Mutating a minibinder against a GCN5-related N-acetyltransferase

The target is a GCN5-related N-acetyltransferase from Bacillota.

Target sequence: MKFEYLVEDQKYIPLIATWLHKEFVENFKPGISLENVVQKLYSHKKLEFPITIIAKEGDQCIGTVSLFENDFKGMKVKPWLASLIVDKQHRGTGIGKGLINEITNVALNMGYKKLYLRTEHAAEYYKKLGWLFIDKRTDDSGIETELFSKEIN

Starting minibinder: MFDNLTPRQREILEAFIERMRRSIEEFDEKSKGLEGEDYKEFQRAFIKDADLAQEEFRAKMKQ

Structure prediction before any mutation:
Amino acid sequence: MKFEYLVEDQKYIPLIATWLHKEFVENFKPGISLENVVQKLYSHKKLEFPITIIAKEGDQCIGTVSLFENDFKGMKVKPWLASLIVDKQHRGTGIGKGLINEITNVALNMGYKKLYLRTEHAAEYYKKLGWLFIDKRTDDSGIETELFSKEIN
Amino acid sequence: MFDNLTPRQREILEAFIERMRRSIEEFDEKSKGLEGEDYKEFQRAFIKDADLAQEEFRAKMKQ
Repeated sequence: MKFEYLVEDQKYIPLIATWLHKEFVENFKPGISLENVVQKLYSHKKLEFPITIIAKEGDQCIGTVSLFENDFKGMKVKPWLASLIVDKQHRGTGIGKGLINEITNVALNMGYKKLYLRTEHAAEYYKKLGWLFIDKRTDDSGIETELFSKEIN
Repeated sequence: MFDNLTPRQREILEAFIERMRRSIEEFDEKSKGLEGEDYKEFQRAFIKDADLAQEEFRAKMKQ
């Protein structure tokens, strides 16, 4: 399994857009089009937010994760782990943990000591991985979410 | 976002994004029930087509 920055291999953008739109946008954010998702992914970077890493097995992309400056307007903290997706045929194989470790290293190399995330459905997963629950809040769109942090070193 | 584009560049961008949207919708629909090597072959073909479309787009934006 190899990790790459999406910006360095942008032919994977349409696939990543398919996953992001299906997982996070289609049913929750009807004002955001697939076109918007694609265009935003072209702005993702290597040394500045937003950053996206993909996991590959050979030529197959099997997962993705991103690092954002902000992912919840009610908290003035950074950076945020977001958009974690493992391809359905590879779930339960440790790829999600590998992606978290890789994006953690990216955050560490940028000088951060703490990561944040929000989740609507995966709180128990992150608790089992040692993330600390902060609070349960509702965002500006009325979406209820659970906020977590983790010290990184 | 591609900001500060000429009208010609904006037209080229819009056509590219529309091509990507159609490819993504087709991939999503036709990959549903594919597994193993069939899925891998289909993803590989999708990525190859995306690569060619991006090369064409970048070339047109330079003209």

Every structure and binding effect described here is computed rather than measured.

Trial 1 makes p.Ile47Lys and p.Asp51Pro in the binder's second helix. Ile47 rests against target Lys11, Tyr12 and Leu15, and Asp51 against target Lys11. The predicted consequence for complex formation is a large loss, and the starting design remains the parent sequence. The variant cannot be placed reliably on the target. Lysine brings positive charge to a partly hydrophobic patch beside another lysine, while proline disrupts helical hydrogen bonding, so either could be responsible.

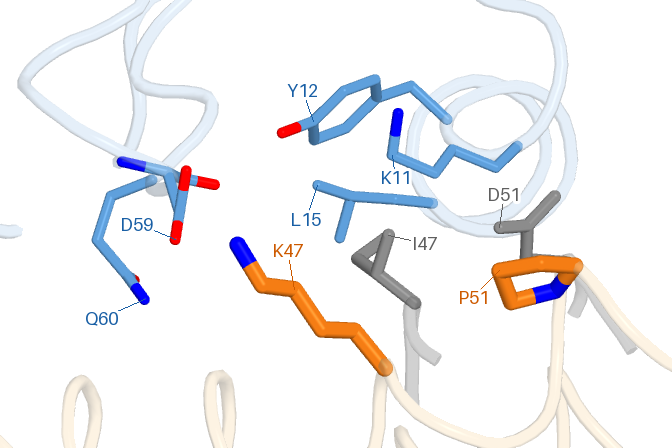
The p.Ile47Lys and p.Asp51Pro variant is laid onto the parent's pose near target Lys11, Tyr12 and Leu15, with old side chains gray, new ones orange and target residues blue. Throughout, dashed lines are the polar contacts of just the one model drawn; the discussion ignores those that don't recur across predictions.

Trial 2 combines p.Leu34His with p.Asp51Trp. Binder Leu34, in the loop between the helices, makes a backbone hydrogen bond to target Gln89, and Asp51 touches target Lys11. Under these mutations, predicted binding is far worse, and neither is kept. Both contacts survive, so the contacts do not explain the loss. Removing a negative charge near the target's lysine may contribute.

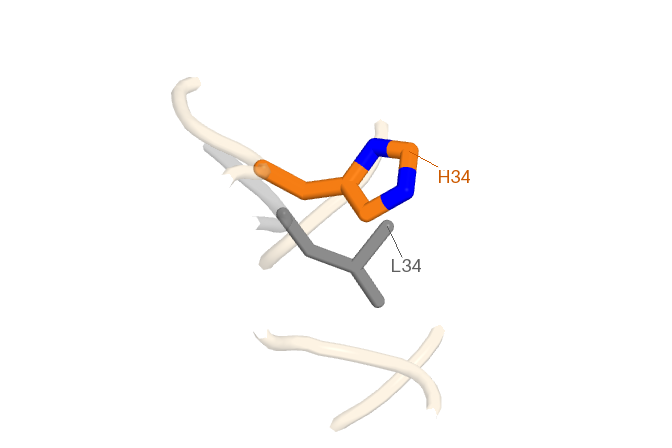
The p.Leu34His mutation is shown, with no target residue near enough to draw.

Trial 3 introduces p.Phe2Ser and p.Leu34Asp, replacing a ring that lies against target Tyr42 and the loop residue bonded to target Gln89. This pair tends to worsen modelled binding greatly and is dropped. Ser2 finds no lasting partner, Asp34 only grazes Gln89, and contacts along the binder's first helix rearrange. Lost aromatic packing and an unsettled loop are both plausible causes.

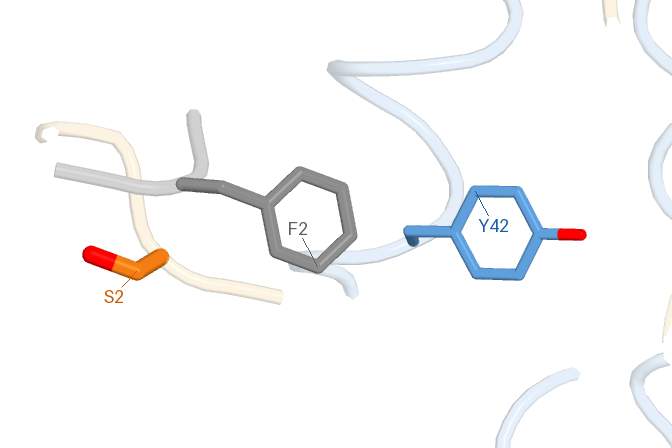
The p.Phe2Ser mutation is shown with target Tyr42.

Trial 4 makes p.Glu35Ser at a binder loop position that leans on target Gln89. For predicted binding, the mutation is roughly neutral, and the parent sequence stands. The shorter serine hardly reaches Gln89, which suggests that the glutamate's contact is worth little.

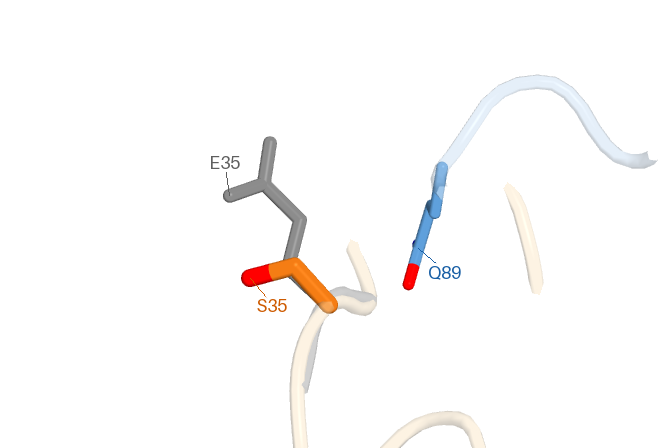
The p.Glu35Ser mutation is shown with target Gln89.

Trial 5 pairs p.Lys40Asn with p.Gln54Ala in the second helix. Lys40 lies against target Gln60 and makes a backbone hydrogen bond with it, while Gln54 touches and hydrogen-bonds to target Tyr42. The computed consequence is a large loss, so the parent sequence is retained. Asn40 still bonds to Gln60, but Ala54 makes no lasting contact, and binder Phe2 also leaves Tyr42. A weaker hold on that tyrosine is a likely contributor, although the two mutations cannot be separated.

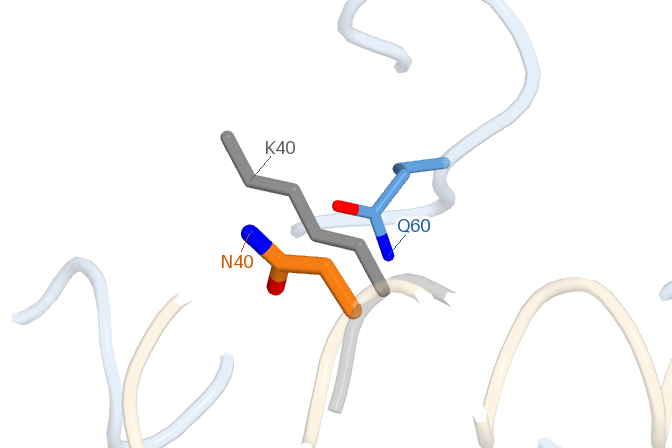
The p.Lys40Asn mutation is shown with target Gln60.

Trial 6 makes p.Gln43Phe in the second helix. Gln43 sits against target Leu15 and Gln60 and hydrogen-bonds to the backbone of target Cys61. Under this mutation, modelled binding is far worse, and glutamine stays. No dependable binding pose emerges. Phenylalanine cannot supply that hydrogen bond, and its rigid ring probably crowds a site suited to a slender amide.

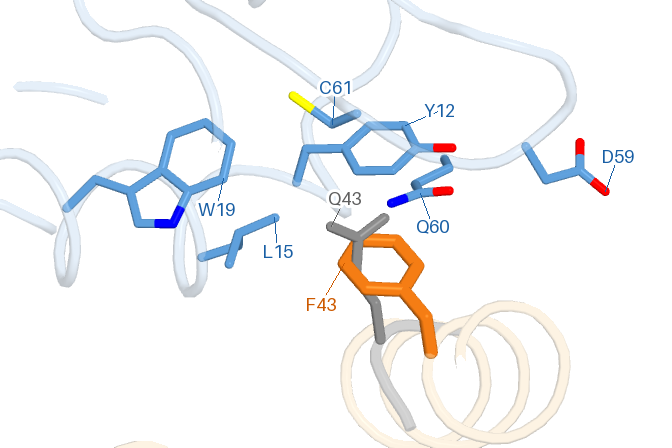
The p.Gln43Phe mutation is shown among target Tyr12, Leu15, Trp19, Gln60 and Cys61.

Trial 7 puts p.Gln43Tyr at the same position, again replacing the amide bonded to target Cys61. This mutation also tends to worsen predicted binding greatly and is discarded. The pose is once more uncertain. Tyrosine can hydrogen-bond, but its hydroxyl sits at the far end of a bulky ring, so the site appears to need a polar group of the right reach and shape.

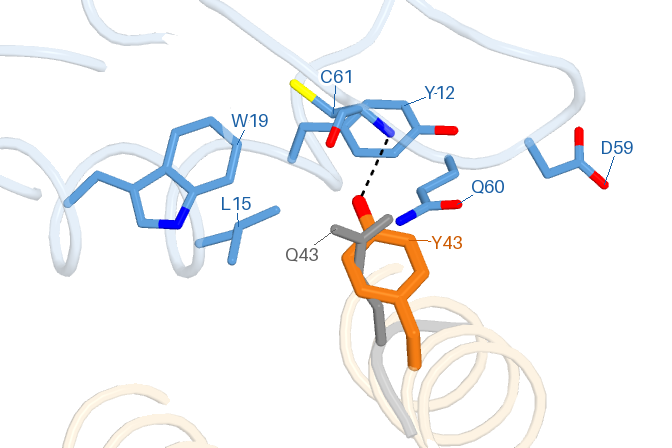
The p.Gln43Tyr mutation is shown among target Tyr12, Leu15, Trp19, Gln60 and Cys61.

Trial 8 combines p.Arg21Ala and p.Ile47Val. Arg21, in the first helix, forms a salt bridge with target Glu35, and Ile47 touches target Lys11, Tyr12 and Leu15. For predicted binding, the pair is beneficial, and the variant becomes the parent sequence. Ala21 lies against target Leu34 and Glu35, while Val47 keeps Lys11 and Tyr12 but lets go of Leu15. Binder Glu25 now reaches target Leu34, and binder Glu18 no longer sits near the like charge of target Glu35. Smaller side chains may let the helices settle more comfortably, outweighing the lost salt bridge, but neither mutation can be credited alone.

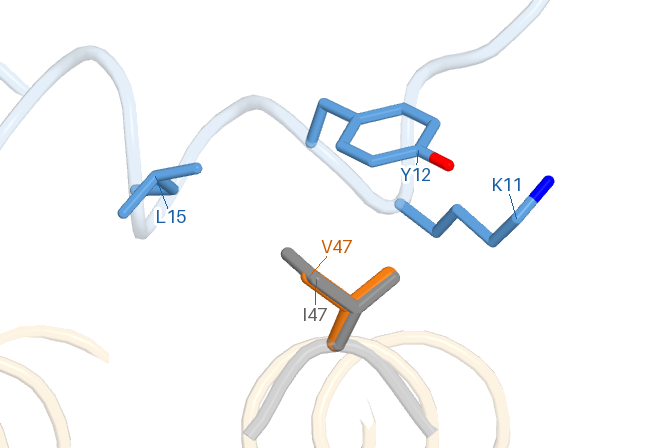
The p.Ile47Val mutation is shown with target Lys11, Tyr12 and Leu15.

Trial 9 makes p.Ile24Tyr and p.Asp28Pro in the first helix. Ile24 fits against target Pro14, Thr18 and Leu34, while Asp28 touches target Thr18 and forms a salt bridge with target Lys22. The expected consequence for complex formation is a loss, and the pair is not kept. Tyr24 retains only Pro14, the salt bridge disappears, and binder Glu25 loses target Leu34. The ring may fit less well than isoleucine, and proline both removes the charge and may bend the helix.

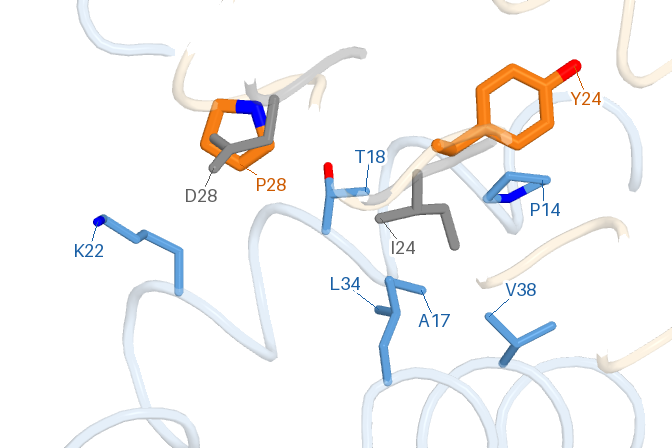
The p.Ile24Tyr and p.Asp28Pro mutations are shown near target Pro14, Thr18, Lys22 and Leu34.

Trial 10 makes p.Glu25Leu in the first helix, where the glutamate rests against target Leu34. Under this mutation, predicted binding is better, and it joins p.Arg21Ala and p.Ile47Val in the parent sequence. Leu25 touches the same target residue, so the likely gain lies in the chemistry of the contact. A hydrophobic side chain now covers the target's leucine, avoiding the cost of drawing a carboxylate partly out of water.

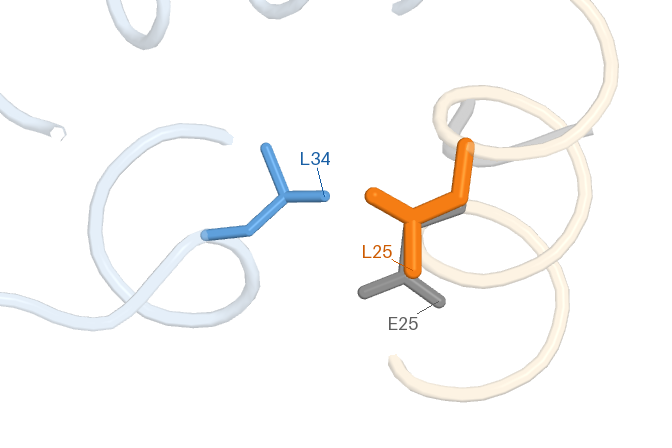
The p.Glu25Leu mutation is shown with target Leu34.

Trial 11 introduces p.Phe46Leu and p.Gln54Arg. Phe46, in the second helix, covers target Pro14 and Leu15. In the current parent, Gln54 touches target Gln10 and Tyr42, hydrogen-bonding to the backbone of the former and also to the latter. The pair tends to worsen computed binding greatly and is set aside. Leu46 keeps both partners, but Arg54 only brushes Gln10, and binder Lys40 and Gln43 lose their hydrogen bonds to target Gln60 and Cys61. Polar anchoring seems to weaken at both ends of the helix.

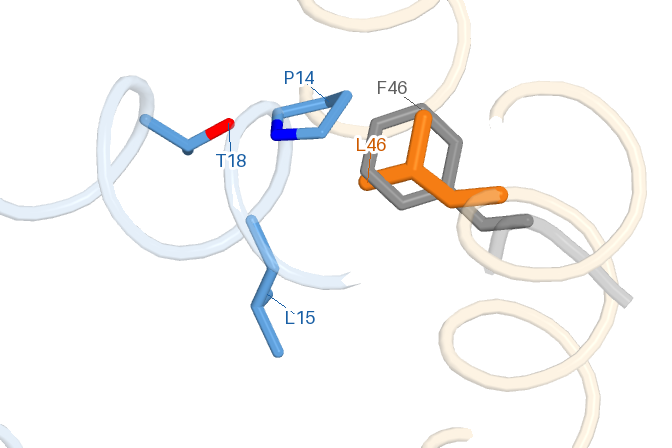
The p.Phe46Leu mutation is shown with target Pro14, Leu15 and Thr18.

Trial 12 combines p.Phe27Leu with p.Val47Ile, a return to the starting residue. Phe27, in the first helix, lies on target Leu15, and Val47 on target Lys11 and Tyr12. For modelled binding, the pair is strongly detrimental, and the parent sequence is unchanged. Leu27 adds a contact with target Thr18 and Ile47 regains Leu15, so more contacts need not mean a better design. The contacts leave the loss unexplained, though the ring at position 27 may fill space that leucine cannot.

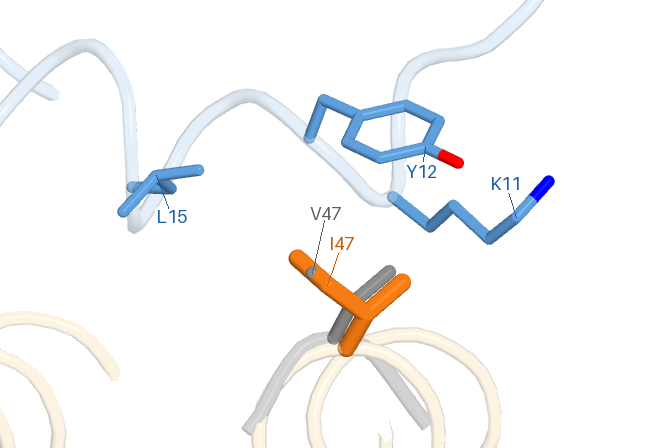
The p.Val47Ile mutation is shown with target Lys11, Tyr12 and Leu15.

Trial 13 makes p.Leu34Ser and p.Glu35Pro in the binder's loop, where Leu34 bonds through the backbone to target Gln89 and Glu35 leans on it. The predicted consequence is a large loss, and both are dropped. The new residues scarcely meet Gln89, and binder Gly36 loses its own backbone bond to it. Since serine is tolerated at position 35, the trouble probably comes from proline's constraint on the loop, the loss of leucine, or both.

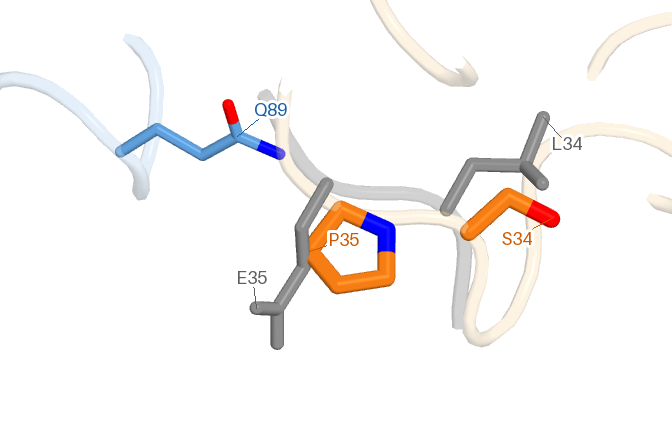
The p.Leu34Ser and p.Glu35Pro mutations are shown with target Gln89.

Trial 14 pairs p.Phe2Tyr with p.Phe16Val. Both phenylalanines rest on target Tyr42, and Phe2 also reaches target Gln39. Under these mutations, expected binding is far worse, so both phenylalanines stay. Tyr2 keeps only Tyr42, Val16 has no stable partner, and binder Arg58 loses its hydrogen bond to target Gln10. Valine is probably too short to replace the ring, though the added hydroxyl at position 2 may also matter.

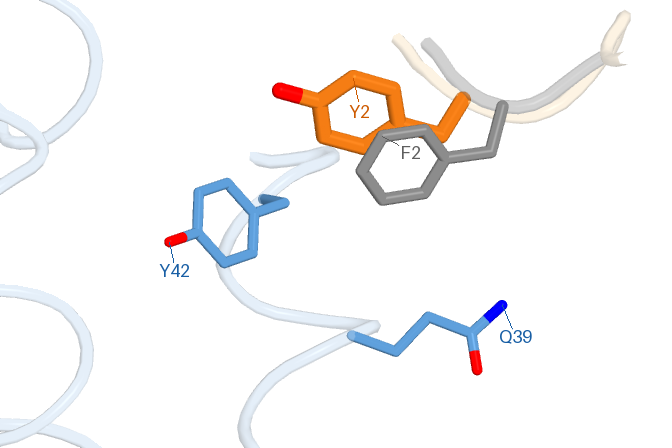
The p.Phe2Tyr mutation is shown with target Gln39 and Tyr42.

Trial 15 introduces p.Phe16Asp and p.Phe46Tyr, changing rings that lie on target Tyr42 and on target Pro14 and Leu15, respectively. This pair tends to worsen predicted binding greatly and is not adopted. Tyr46 keeps its partners, but Asp16 holds none. Binder Met20 gains contacts that include Tyr42, while Gln54 stops packing against that tyrosine and Arg58 releases target Gln10. A short, charged side chain seems a poor substitute for aromatic packing, although Tyr46 may share the blame.

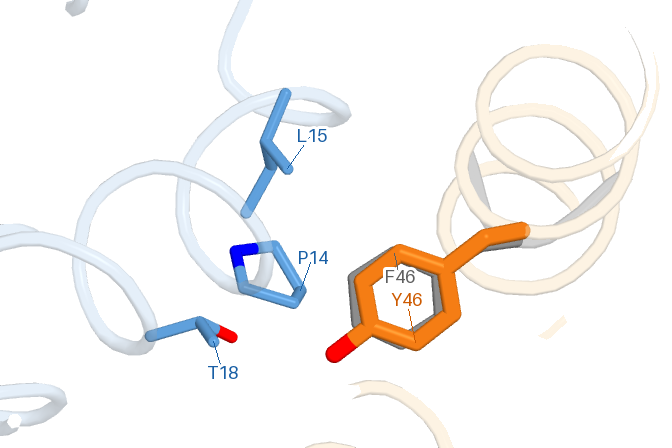
The p.Phe46Tyr mutation is shown with target Pro14, Leu15 and Thr18.

Trial 16 combines p.Lys40Thr with p.Phe46Tyr. Lys40 touches and bonds to target Gln60, and Phe46 covers target Pro14 and Leu15. For computed binding, the pair is strongly detrimental, and the parent sequence holds. Both new residues keep those partners, while binder Gln43 slips from Gln60 and binder Glu35 from target Gln89. These modest shifts do not fully explain the result. Threonine's low helix propensity or a hydroxyl on a hydrophobic patch could each be costly.

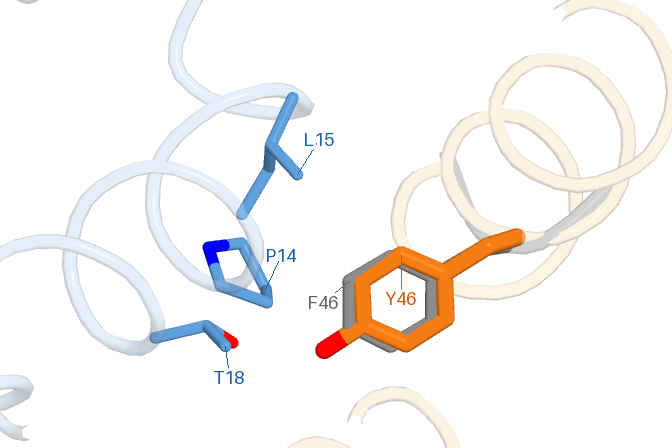
The p.Phe46Tyr mutation is shown again with target Pro14, Leu15 and Thr18.

Trial 17 makes p.Gln54Arg alone, replacing the amide that links target Gln10 and Tyr42. The predicted consequence for complex formation is a large loss, and glutamine is retained. Arg54 touches Gln10 but makes neither hydrogen bond, and binder Arg58 loses its bond to Gln10 too. Glutamine's length and its ability to both donate and accept hydrogen bonds probably suit this gap. This mutation could account for the loss in trial 11, leaving the effect of p.Phe46Leu unknown.

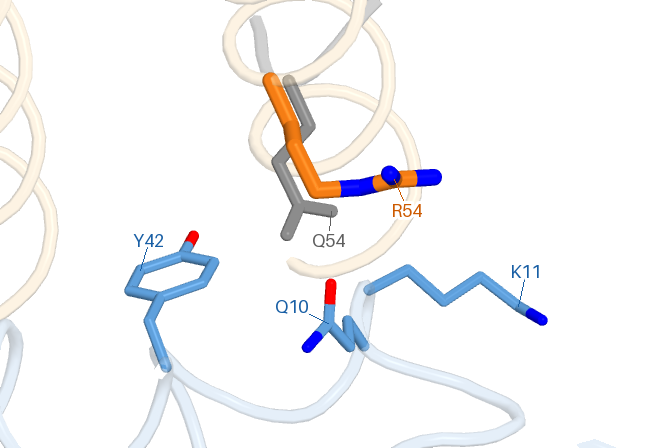
The p.Gln54Arg mutation is shown with target Gln10, Lys11 and Tyr42.

Trial 18 pairs p.Ile17His with p.Gln43Leu. Ile17, in the first helix, lies against target Glu35, Gln39 and Tyr42, while Gln43 touches target Leu15 and Gln60 and bonds to target Cys61. Under these mutations, modelled binding is far worse, and neither is kept. The variant has no reliable pose. Leucine is close to glutamine in size but cannot form its hydrogen bond, which fits the earlier results at position 43, although the polar His17 may also disturb packing.

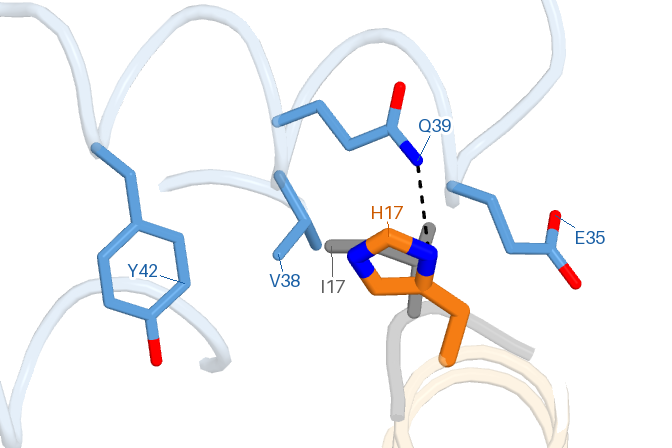
The p.Ile17His mutation is shown with target Glu35, Val38, Gln39 and Tyr42.

The best design overall comes from trial 10 and carries p.Arg21Ala, p.Glu25Leu and p.Ile47Val. It has a confidently modelled interface and is predicted to bind better than the starting design.

Final sequence: MFDNLTPRQREILEAFIERMARSILEFDEKSKGLEGEDYKEFQRAFVKDADLAQEEFRAKMKQ

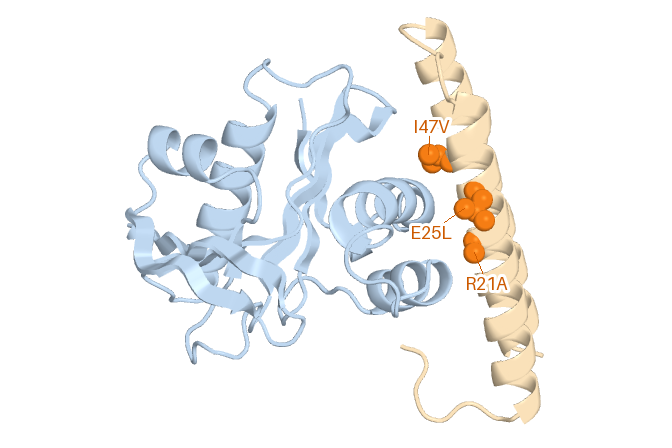
The final complex is shown with the target pale blue, the binder pale orange and the side chains that differ from the start as orange spheres.

Against this target, the predictions favor hydrophobic packing held in place by well-fitted polar groups. The clearest evidence comes from single mutations. Binder position 43 wants glutamine to reach the backbone of target Cys61, position 54 wants glutamine between target Gln10 and Tyr42, and position 25 prefers leucine to glutamate against target Leu34.

Paired mutations give less certain support for the rest. They favor binder Phe2 and Phe16 on target Tyr42 with Ile17 alongside, and binder Ile24, Phe27 and Phe46 over the patch formed by target Pro14, Leu15 and Thr18. The smaller Ala21 and Val47 are favored together. Binder Asp28, Lys40 and Asp51 appear worth keeping opposite target Lys22, Gln60 and Lys11, respectively, as does the loop around binder Leu34 and Gly36 that bonds to target Gln89, although position 35 tolerates serine.

The predictions argue against aromatic rings at position 43 and arginine at position 54. More tentatively, they disfavor prolines in the helices or contact loop, and small or charged replacements for the hydrophobic residues at the interface.